# Minibinder variants against an HTH merR-type domain-containing protein

The target is an HTH merR-type domain-containing protein from Paracoccaceae.

Target sequence: MTRFYSETEVVARIDELTPGRLHGFLRSRVVVPVEAGDGARYRDADLARLQLLCHLIDCYDLRDDALSLVMSLVDQLNTARGDMRAVMQVLAEQPDELRQRLHADIRARRG

Starting binder: SPGMTKKEKIGILAAKLSDAIAEQIQIIVNYLEGQDQDDPDVKDLLAEAKEALDFAQNNKDDLEAALKRFLKAIDKFIPLVLGN

Co-folded model of the target and the binder:
């Protein structure tokens, strides 16, 4: 079952995150949580993203457009890393599993 | 390091991202070097991957171009590995 976190919970879980910083991320759309009737809902992937955003600000002094640009590049790199990992897993499997994995991987990448 | 300027910090980040791109391209190169070098698809992609690797290593201030070259190589690599 997917765990959702509230705004209060994400701020509590990430030491470097303040409500002001989080609202800045939302405004610039570098994080886009799921919207629900009782407010924004954050998943584990959103928490990892928020931790990275804080790290980039604190360690590299990235702000505003520079932060958004770097996150766009990181997103593209991480997508490519995921594609590479999937291909390497297929290479490690038996021929019948290769056929099954090819079908699944194509649908996931195209979908 | 304490006392670094903003420009120096951005330079370190760019170098780290360029290194990450190069590491991924190296995986492609290593795999292709182990394949049949008489296969024209292997030969052509290996040359492209080596060029992309060289670009990432020598042009760390142009991350977008390095990433584009990597993405182009991976788009060809996937179908080659999966047998088209």
């Amino acid at each position: 079952m997917t765990r959702f976190y509230s705004e209060t919970e994400v701020v509590a879980r990430i030491d470097e995150l303040t409500p002001g910083r989080l609202h800045g991320f939302l405004r610039s759309r570098v994080v886009v949580p799921v919207e629900a009737g009782d407010g924004a809902r954050y998943r584990d992937a959103d928490l990892a993203r928020l931790q990275l955003l804080c790290h980039l600000i604190d360690c590299y002094d990235l702000r505003d457009d520079a932060l958004s640009l770097v996150m766009s590049l990181v997103d593209q790199l991480n997508t490519a890393r995921g594609d590479m990992r999937a291909v390497m897993q297929v290479l490690a499997e038996q021929p019948d599993e290769l056929r099954q994995r090819l079908h699944a991987d194509i649908r996931a990448r195209r979908g | 390091s304490p006392g670094m300027t903003k420009k120096e910090k951005i330079g370190i980040l760019a170098a780290k991202l360029s290194d990450a791109i190069a590491e991924q391209i190296q995986i492609i190169v290593n795999y292709l070097e182990g394949q049949d070098q008489d296969d024209p698809d292997v030969k052509d992609l290996l040359a492209e991957a080596k060029e992309a690797l060289d670009f990432a290593q020598n042009n760390k201030d142009d991350l977008e171009a390095a990433l584009k070259r990597f993405l182009k190589a991976i788009d060809k690599f996937i179908p080659l590995v999966l047998g088209n």

All structures and binding effects here are a prediction model's estimates, not measurements.

## p.Ile10Gln

Binder Ile10, in helix 1, only grazes target Tyr60 and Leu62. With glutamine, predicted binding rises. Gln10 hydrogen-bonds to the backbone of target Tyr60 and Asp61 and rests against Leu62, so an amide probably suits the exposed backbone at this loop. This variant becomes the template for further mutations.

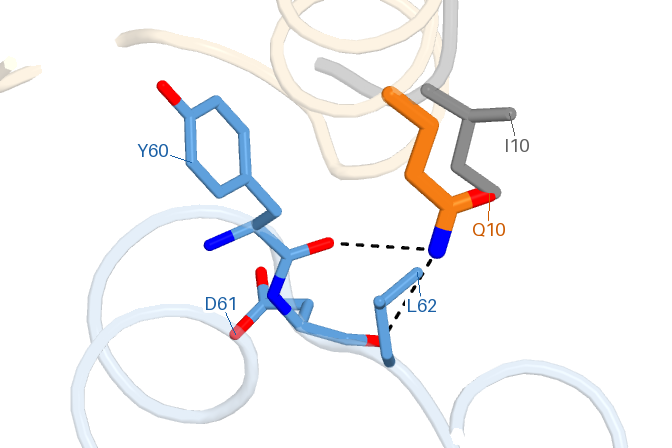
p.Ile10Gln, with the old side chain gray, the new one orange, and target Tyr60, Asp61 and Leu62 blue. Dashes in these pictures mark polar contacts in a single prediction; only those that persist from model to model count as bonds in the text.

## p.Lys9Phe

Binder Lys9 lies against target Tyr60 and forms a salt bridge with Asp61. The variant's predicted affinity is far lower than the template's. It cannot be placed reliably on the target, though phenylalanine would necessarily forfeit the charge pair.

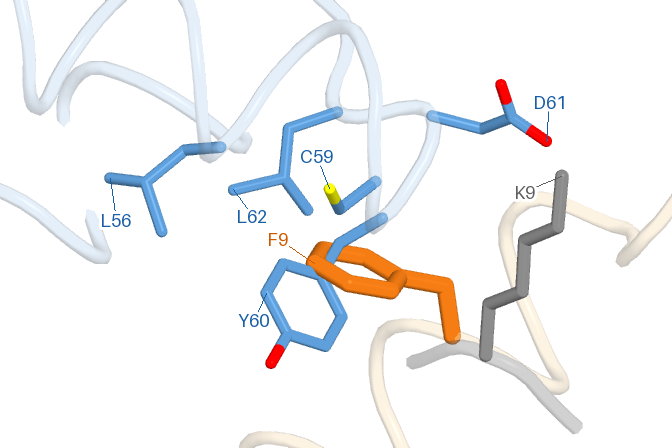
p.Lys9Phe overlaid on the template's pose, near target Cys59, Tyr60 and Asp61.

## p.Ile12Trp + p.Leu13Tyr

Binder Ile12 brushes target Tyr60, while binder Leu13 nestles among target Leu56, Tyr60, Leu62 and Val70. The pair is a large predicted setback, with no dependable binding geometry. Aromatic bulk may crowd this patch, but neither mutation can be blamed alone.

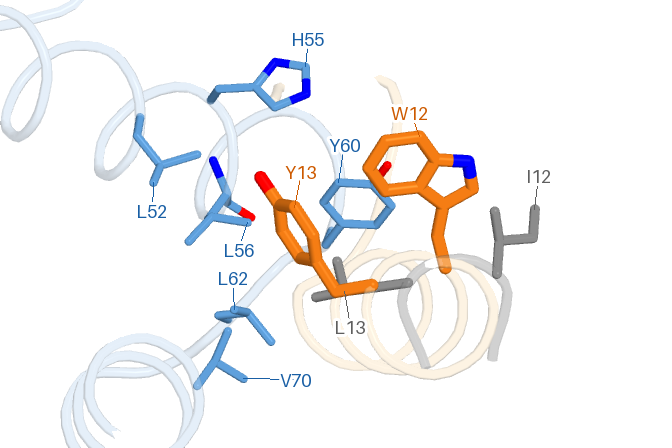
p.Ile12Trp + p.Leu13Tyr overlaid on the template's pose, near target Leu56, Tyr60, Leu62 and Val70.

## p.Ile21Trp

Binder Ile21, in helix 1, contacts target Leu77. With tryptophan, modelled binding drops sharply. The complex's arrangement becomes uncertain; the indole may be too large for this spot.

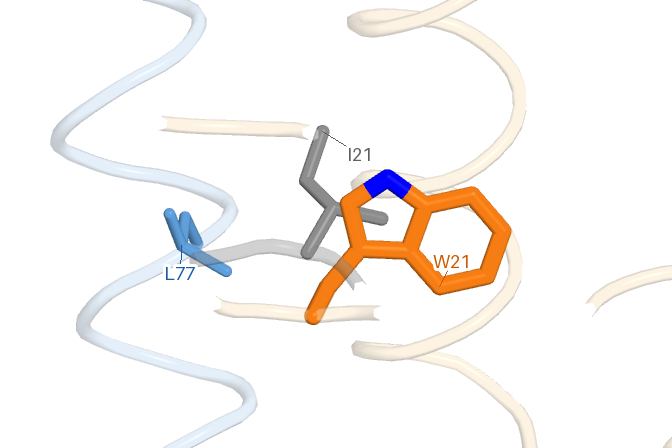
p.Ile21Trp overlaid on the template's pose, beside target Leu77.

## p.Leu13Ile

Binder Leu13 sits among target Leu56, Tyr60, Leu62 and Val70. Computed affinity is lower with isoleucine, which keeps the other partners but misses Leu56. Nearby, binder Ile12 settles against target Tyr60, binder Lys9 loses its salt bridge, and binder Lys6 moves away from target Arg63. Leucine's branching probably fits this patch better.

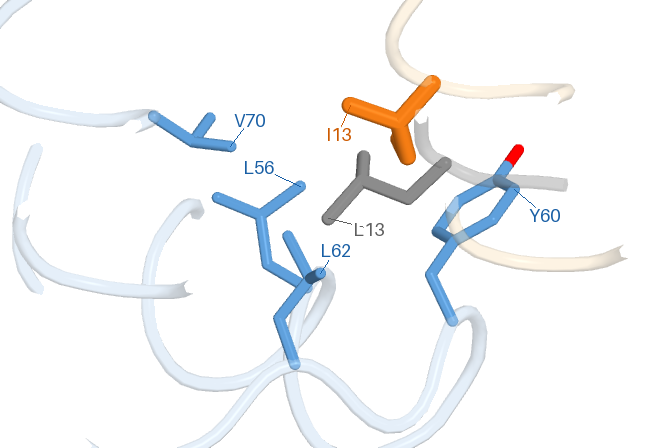
p.Leu13Ile among target Leu56, Tyr60, Leu62 and Val70.

## p.Lys6Arg + p.Leu63Pro

Binder Lys6 touches target Asp61, close to the like-charged Arg63; binder Leu63, in helix 3, meets target Leu73. Together the mutations are a predicted improvement, and both enter the template. Binder Arg6 hydrogen-bonds to the target's Asp61 backbone and lies against Asp61 and Arg63, while binder Pro63 scarcely reaches target Leu73. This variant alone cannot assign the credit.

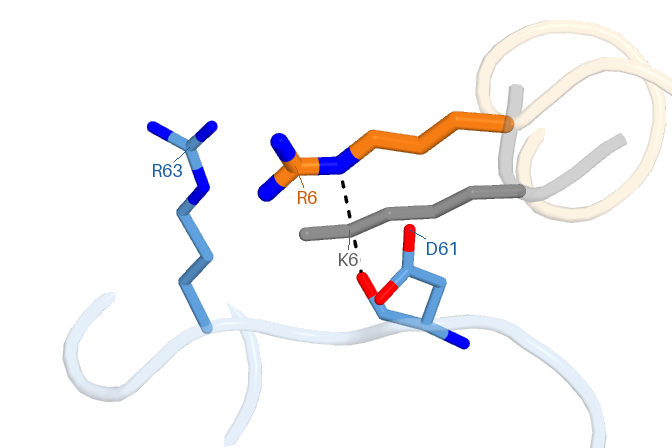
p.Lys6Arg beside target Asp61 and Arg63.

## p.Ile27Trp + p.Glu64Ile

Binder Ile27 contacts target Met84, and binder Glu64 contacts target Leu73. With both replaced, predicted binding drops. Trp27 additionally reaches target Met88, Ile64 shifts to target Leu69, and binder Pro63 meets target Leu73. However, binder Leu67, Ile74 and Phe77 lose target Leu77, Ala80 and Met84, respectively, suggesting that helix 3 sits less snugly.

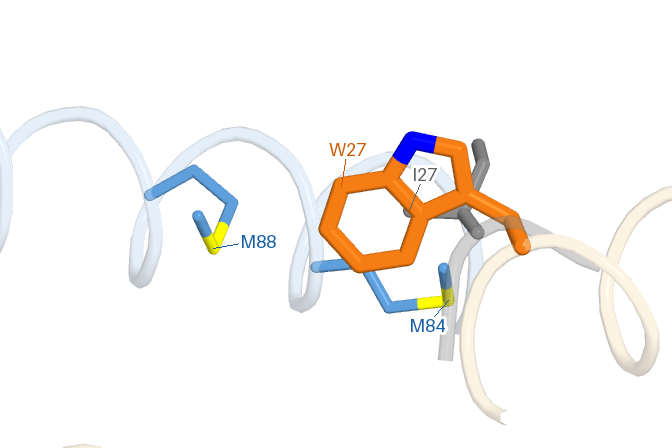
p.Ile27Trp beside target Met84 and Met88.

## p.Gln24Asn

Binder Gln24, in helix 1, rests on target Arg81 and Met84. Predicted affinity is similar with asparagine. The shorter amide keeps both partners, which apparently suffices, although binder Phe70 loses target Met84 and binder Ile74 loses target Ala80. The template keeps Gln24.

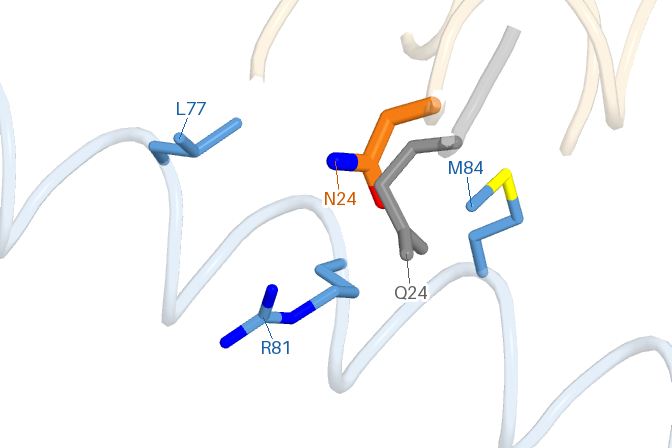
p.Gln24Asn near target Leu77, Arg81 and Met84.

## p.Asp41Gln

Binder Asp41, in helix 2, has no lasting contact with the target. The mutation is predicted to be neutral. Glutamine finds no stable partner either, which probably explains the result, and Asp41 stays.

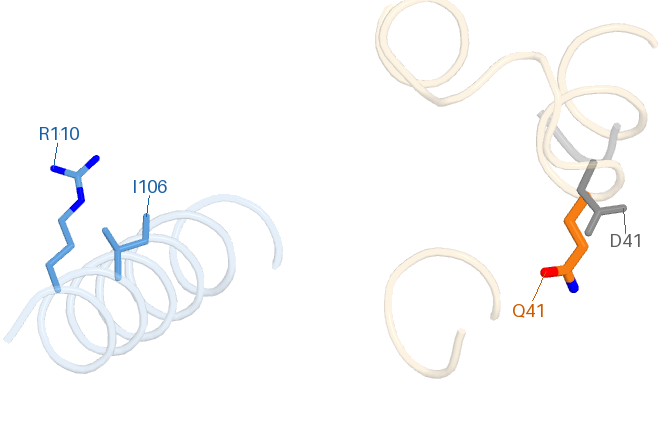
p.Asp41Gln with target Ile106 and Arg110.

## p.Arg6Lys

Binder Arg6 hydrogen-bonds to the target's Asp61 backbone and leans on Asp61 and Arg63. On reverting to lysine, modelled binding holds steady, although Lys6 only skims target Asp61. This suggests that binder Pro63 supplied much of the earlier gain, for reasons the contacts do not reveal. The template retains Arg6.

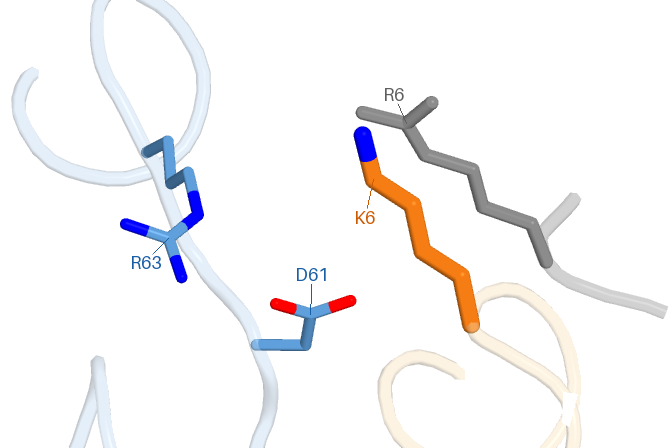
p.Arg6Lys beside target Asp61 and Arg63.

## p.Leu67His

Binder Leu67, in helix 3, lies against target Leu73, Gln76 and Leu77. Expected affinity is far lower with histidine. The same neighbours remain, but a polar ring probably suits the two leucines poorly. Binder Arg6, Glu64 and Phe70 also lose their packing against target Arg63, Leu73 and Leu77, respectively.

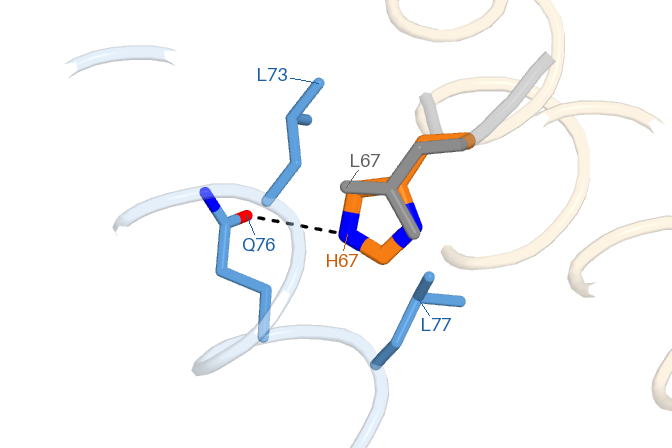
p.Leu67His among target Leu73, Gln76 and Leu77.

## p.Leu71Arg

Binder Leu71, one turn further along, makes only glancing contact with target Gln76 and Ala80. Arginine is a predicted improvement and joins the template. It forms a salt bridge with target Asp83, which binder Ile74 now also touches. A long, positive side chain seems to exploit an acid that leucine could not.

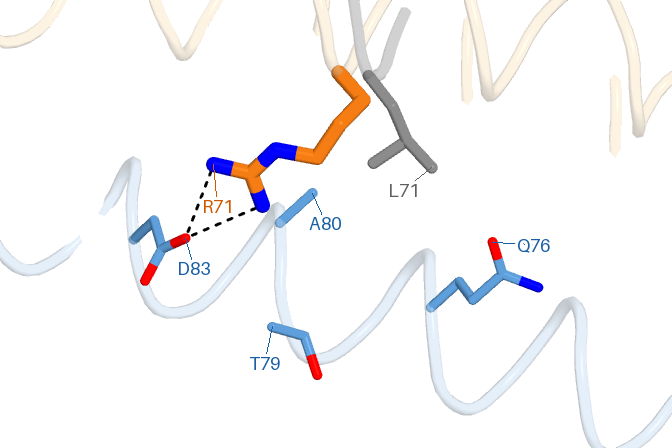
p.Leu71Arg near target Gln76, Thr79, Ala80 and Asp83.

## p.Arg71Tyr

Binder Arg71 pairs with target Asp83. With tyrosine, computed binding falls steeply. Tyr71 hydrogen-bonds to the target's Gln76 backbone and lies on Gln76 and Ala80, but the salt bridge disappears, as does binder Ile74's contact with target Asp83. The new packing apparently cannot replace the charge pair.

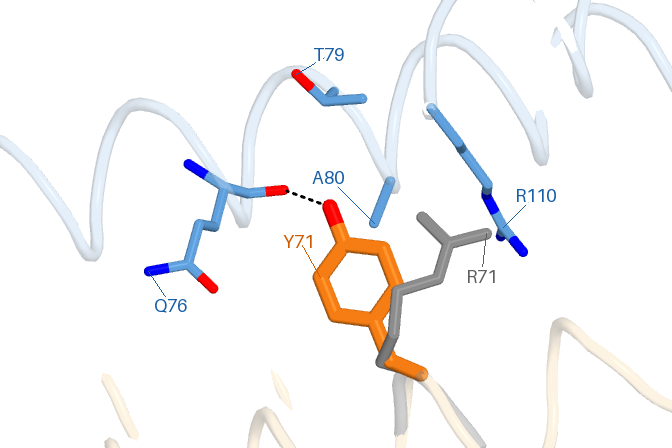
p.Arg71Tyr, with the template overlaid on the variant's pose, near target Gln76, Thr79 and Ala80.

## p.Arg6His + p.Ile28Val

In this template, binder Arg6 forms a salt bridge with target Asp61, and binder Ile28 touches target Met84. The variant's predicted affinity is lower. Both replacements still touch those partners, and binder Lys9 takes over the salt bridge. Despite some added packing elsewhere, binder Gln10 loses its hydrogen bond to target Asp61, and binder Ile74 and Phe77 lose target Asp83 and Met84. These losses may explain the decline, but the two mutations' effects cannot be separated.

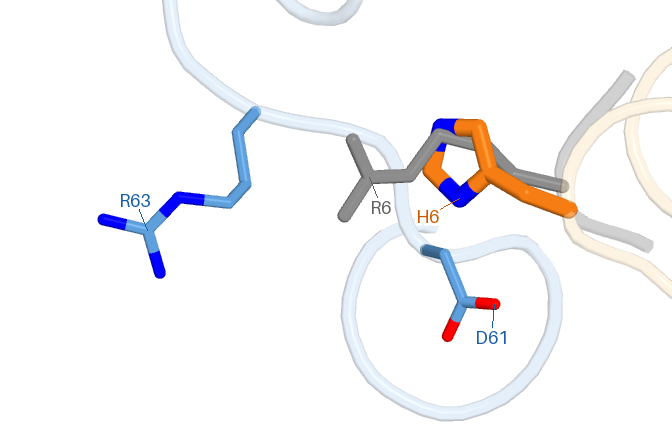
p.Arg6His beside target Asp61 and Arg63.

## p.Ile74Lys

Binder Ile74, in helix 3, contacts target Asp83 and Met84. Lysine is a modelled improvement and is carried forward. It keeps both contacts, adds target Ala80 and takes over the Asp83 salt bridge, while binder Arg71 switches to a hydrogen bond with target Gln76. Lysine probably suits this mixed surface by combining a hydrocarbon stem with a charged tip.

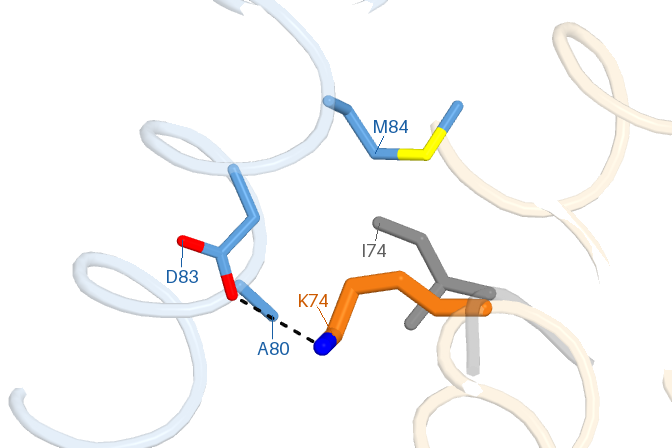
p.Ile74Lys among target Ala80, Asp83 and Met84.

## p.Leu67Met

Binder Leu67 touches target Leu73, Gln76 and Leu77. With methionine, predicted binding holds steady, and those contacts persist. Set beside the histidine result, this suggests that nonpolar character matters more here than exact shape. Leu67 stays.

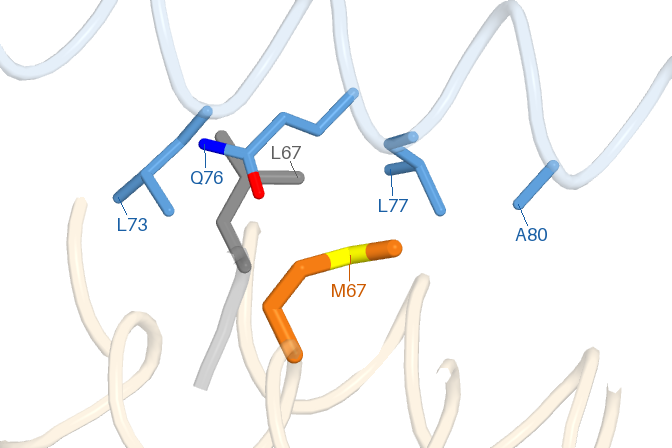
p.Leu67Met near target Leu73, Gln76, Leu77 and Ala80.

## p.Tyr31His

Binder Tyr31, in helix 1, rests on target Met88 and Leu91. Computed affinity is similar with histidine. The smaller ring hardly reaches either residue, so this packing may contribute little. The template keeps Tyr31.

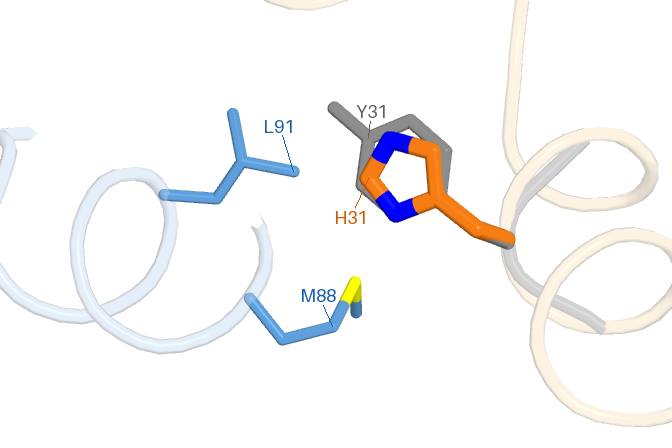
p.Tyr31His, with the template overlaid on the variant's pose, beside target Met88 and Leu91.

## p.Lys74His

Binder Lys74 spans target Ala80, Asp83 and Met84, forming a salt bridge with Asp83. Histidine is a predicted setback. It still touches target Ala80 and Asp83 but loses Met84 and the salt bridge, while binder Ile27 loses target Met88. Being shorter and mostly uncharged, histidine probably cannot fill both of lysine's roles.

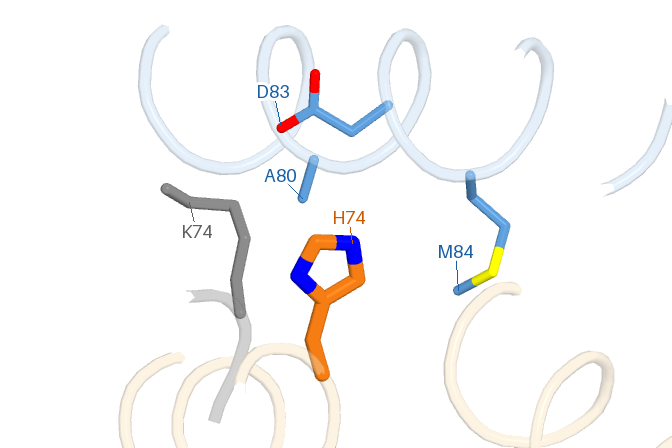
p.Lys74His among target Ala80, Asp83 and Met84.

## p.Arg71Lys

Binder Arg71 hydrogen-bonds to target Gln76. With lysine, modelled binding stays about level. The hydrogen bond survives, suggesting that either long, basic side chain serves. Arg71 remains.

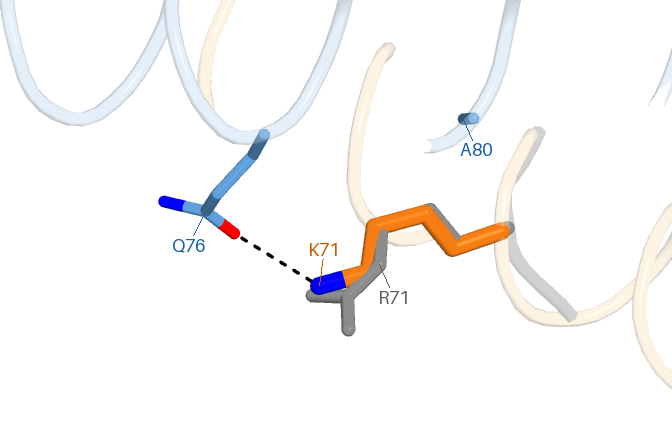
p.Arg71Lys beside target Gln76 and Ala80.

## p.Lys6Arg + p.Ile10Gln + p.Leu63Pro + p.Leu71Arg + p.Ile74Lys

The best design overall carries these five mutations and is predicted to bind far better than the starting binder, with a confidently modelled interface.

Final binder: SPGMTRKEKQGILAAKLSDAIAEQIQIIVNYLEGQDQDDPDVKDLLAEAKEALDFAQNNKDDPEAALKRFRKAKDKFIPLVLGN

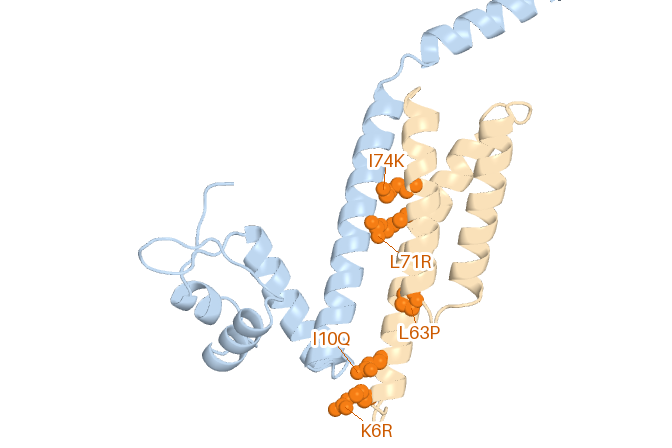
The whole final complex, with the target pale blue, the binder pale orange, and side chains that differ from the start as orange spheres.

The predictions favor a binder whose helices 1 and 3 cover the target's hydrophobic surface, with polar partners along the edges. In the binder's nonpolar face, they favor leucine at 13, isoleucine over tryptophan at 21, and leucine or methionine at 67. Binder Ile27, Ile28, Phe70 and Phe77 surround target Met84, and binder Ile78 and Val81 extend the contact to target Val87 and Leu91.

Around target Tyr60 and Asp61, the predictions favor binder Lys9 and a backbone-bonding Gln10. Near target Gln76 and Asp83, they favor arginine or lysine at binder position 71 and lysine at 74. Binder Pro63 appears useful despite little contact, while positions 6, 24, 31 and 41 tolerate the single mutations tried.

The binder changes to avoid, by these predictions, are aromatic replacements at 9, 21 and 71 or at 12 and 13 together, isoleucine at 13, and histidine at 67 or 74.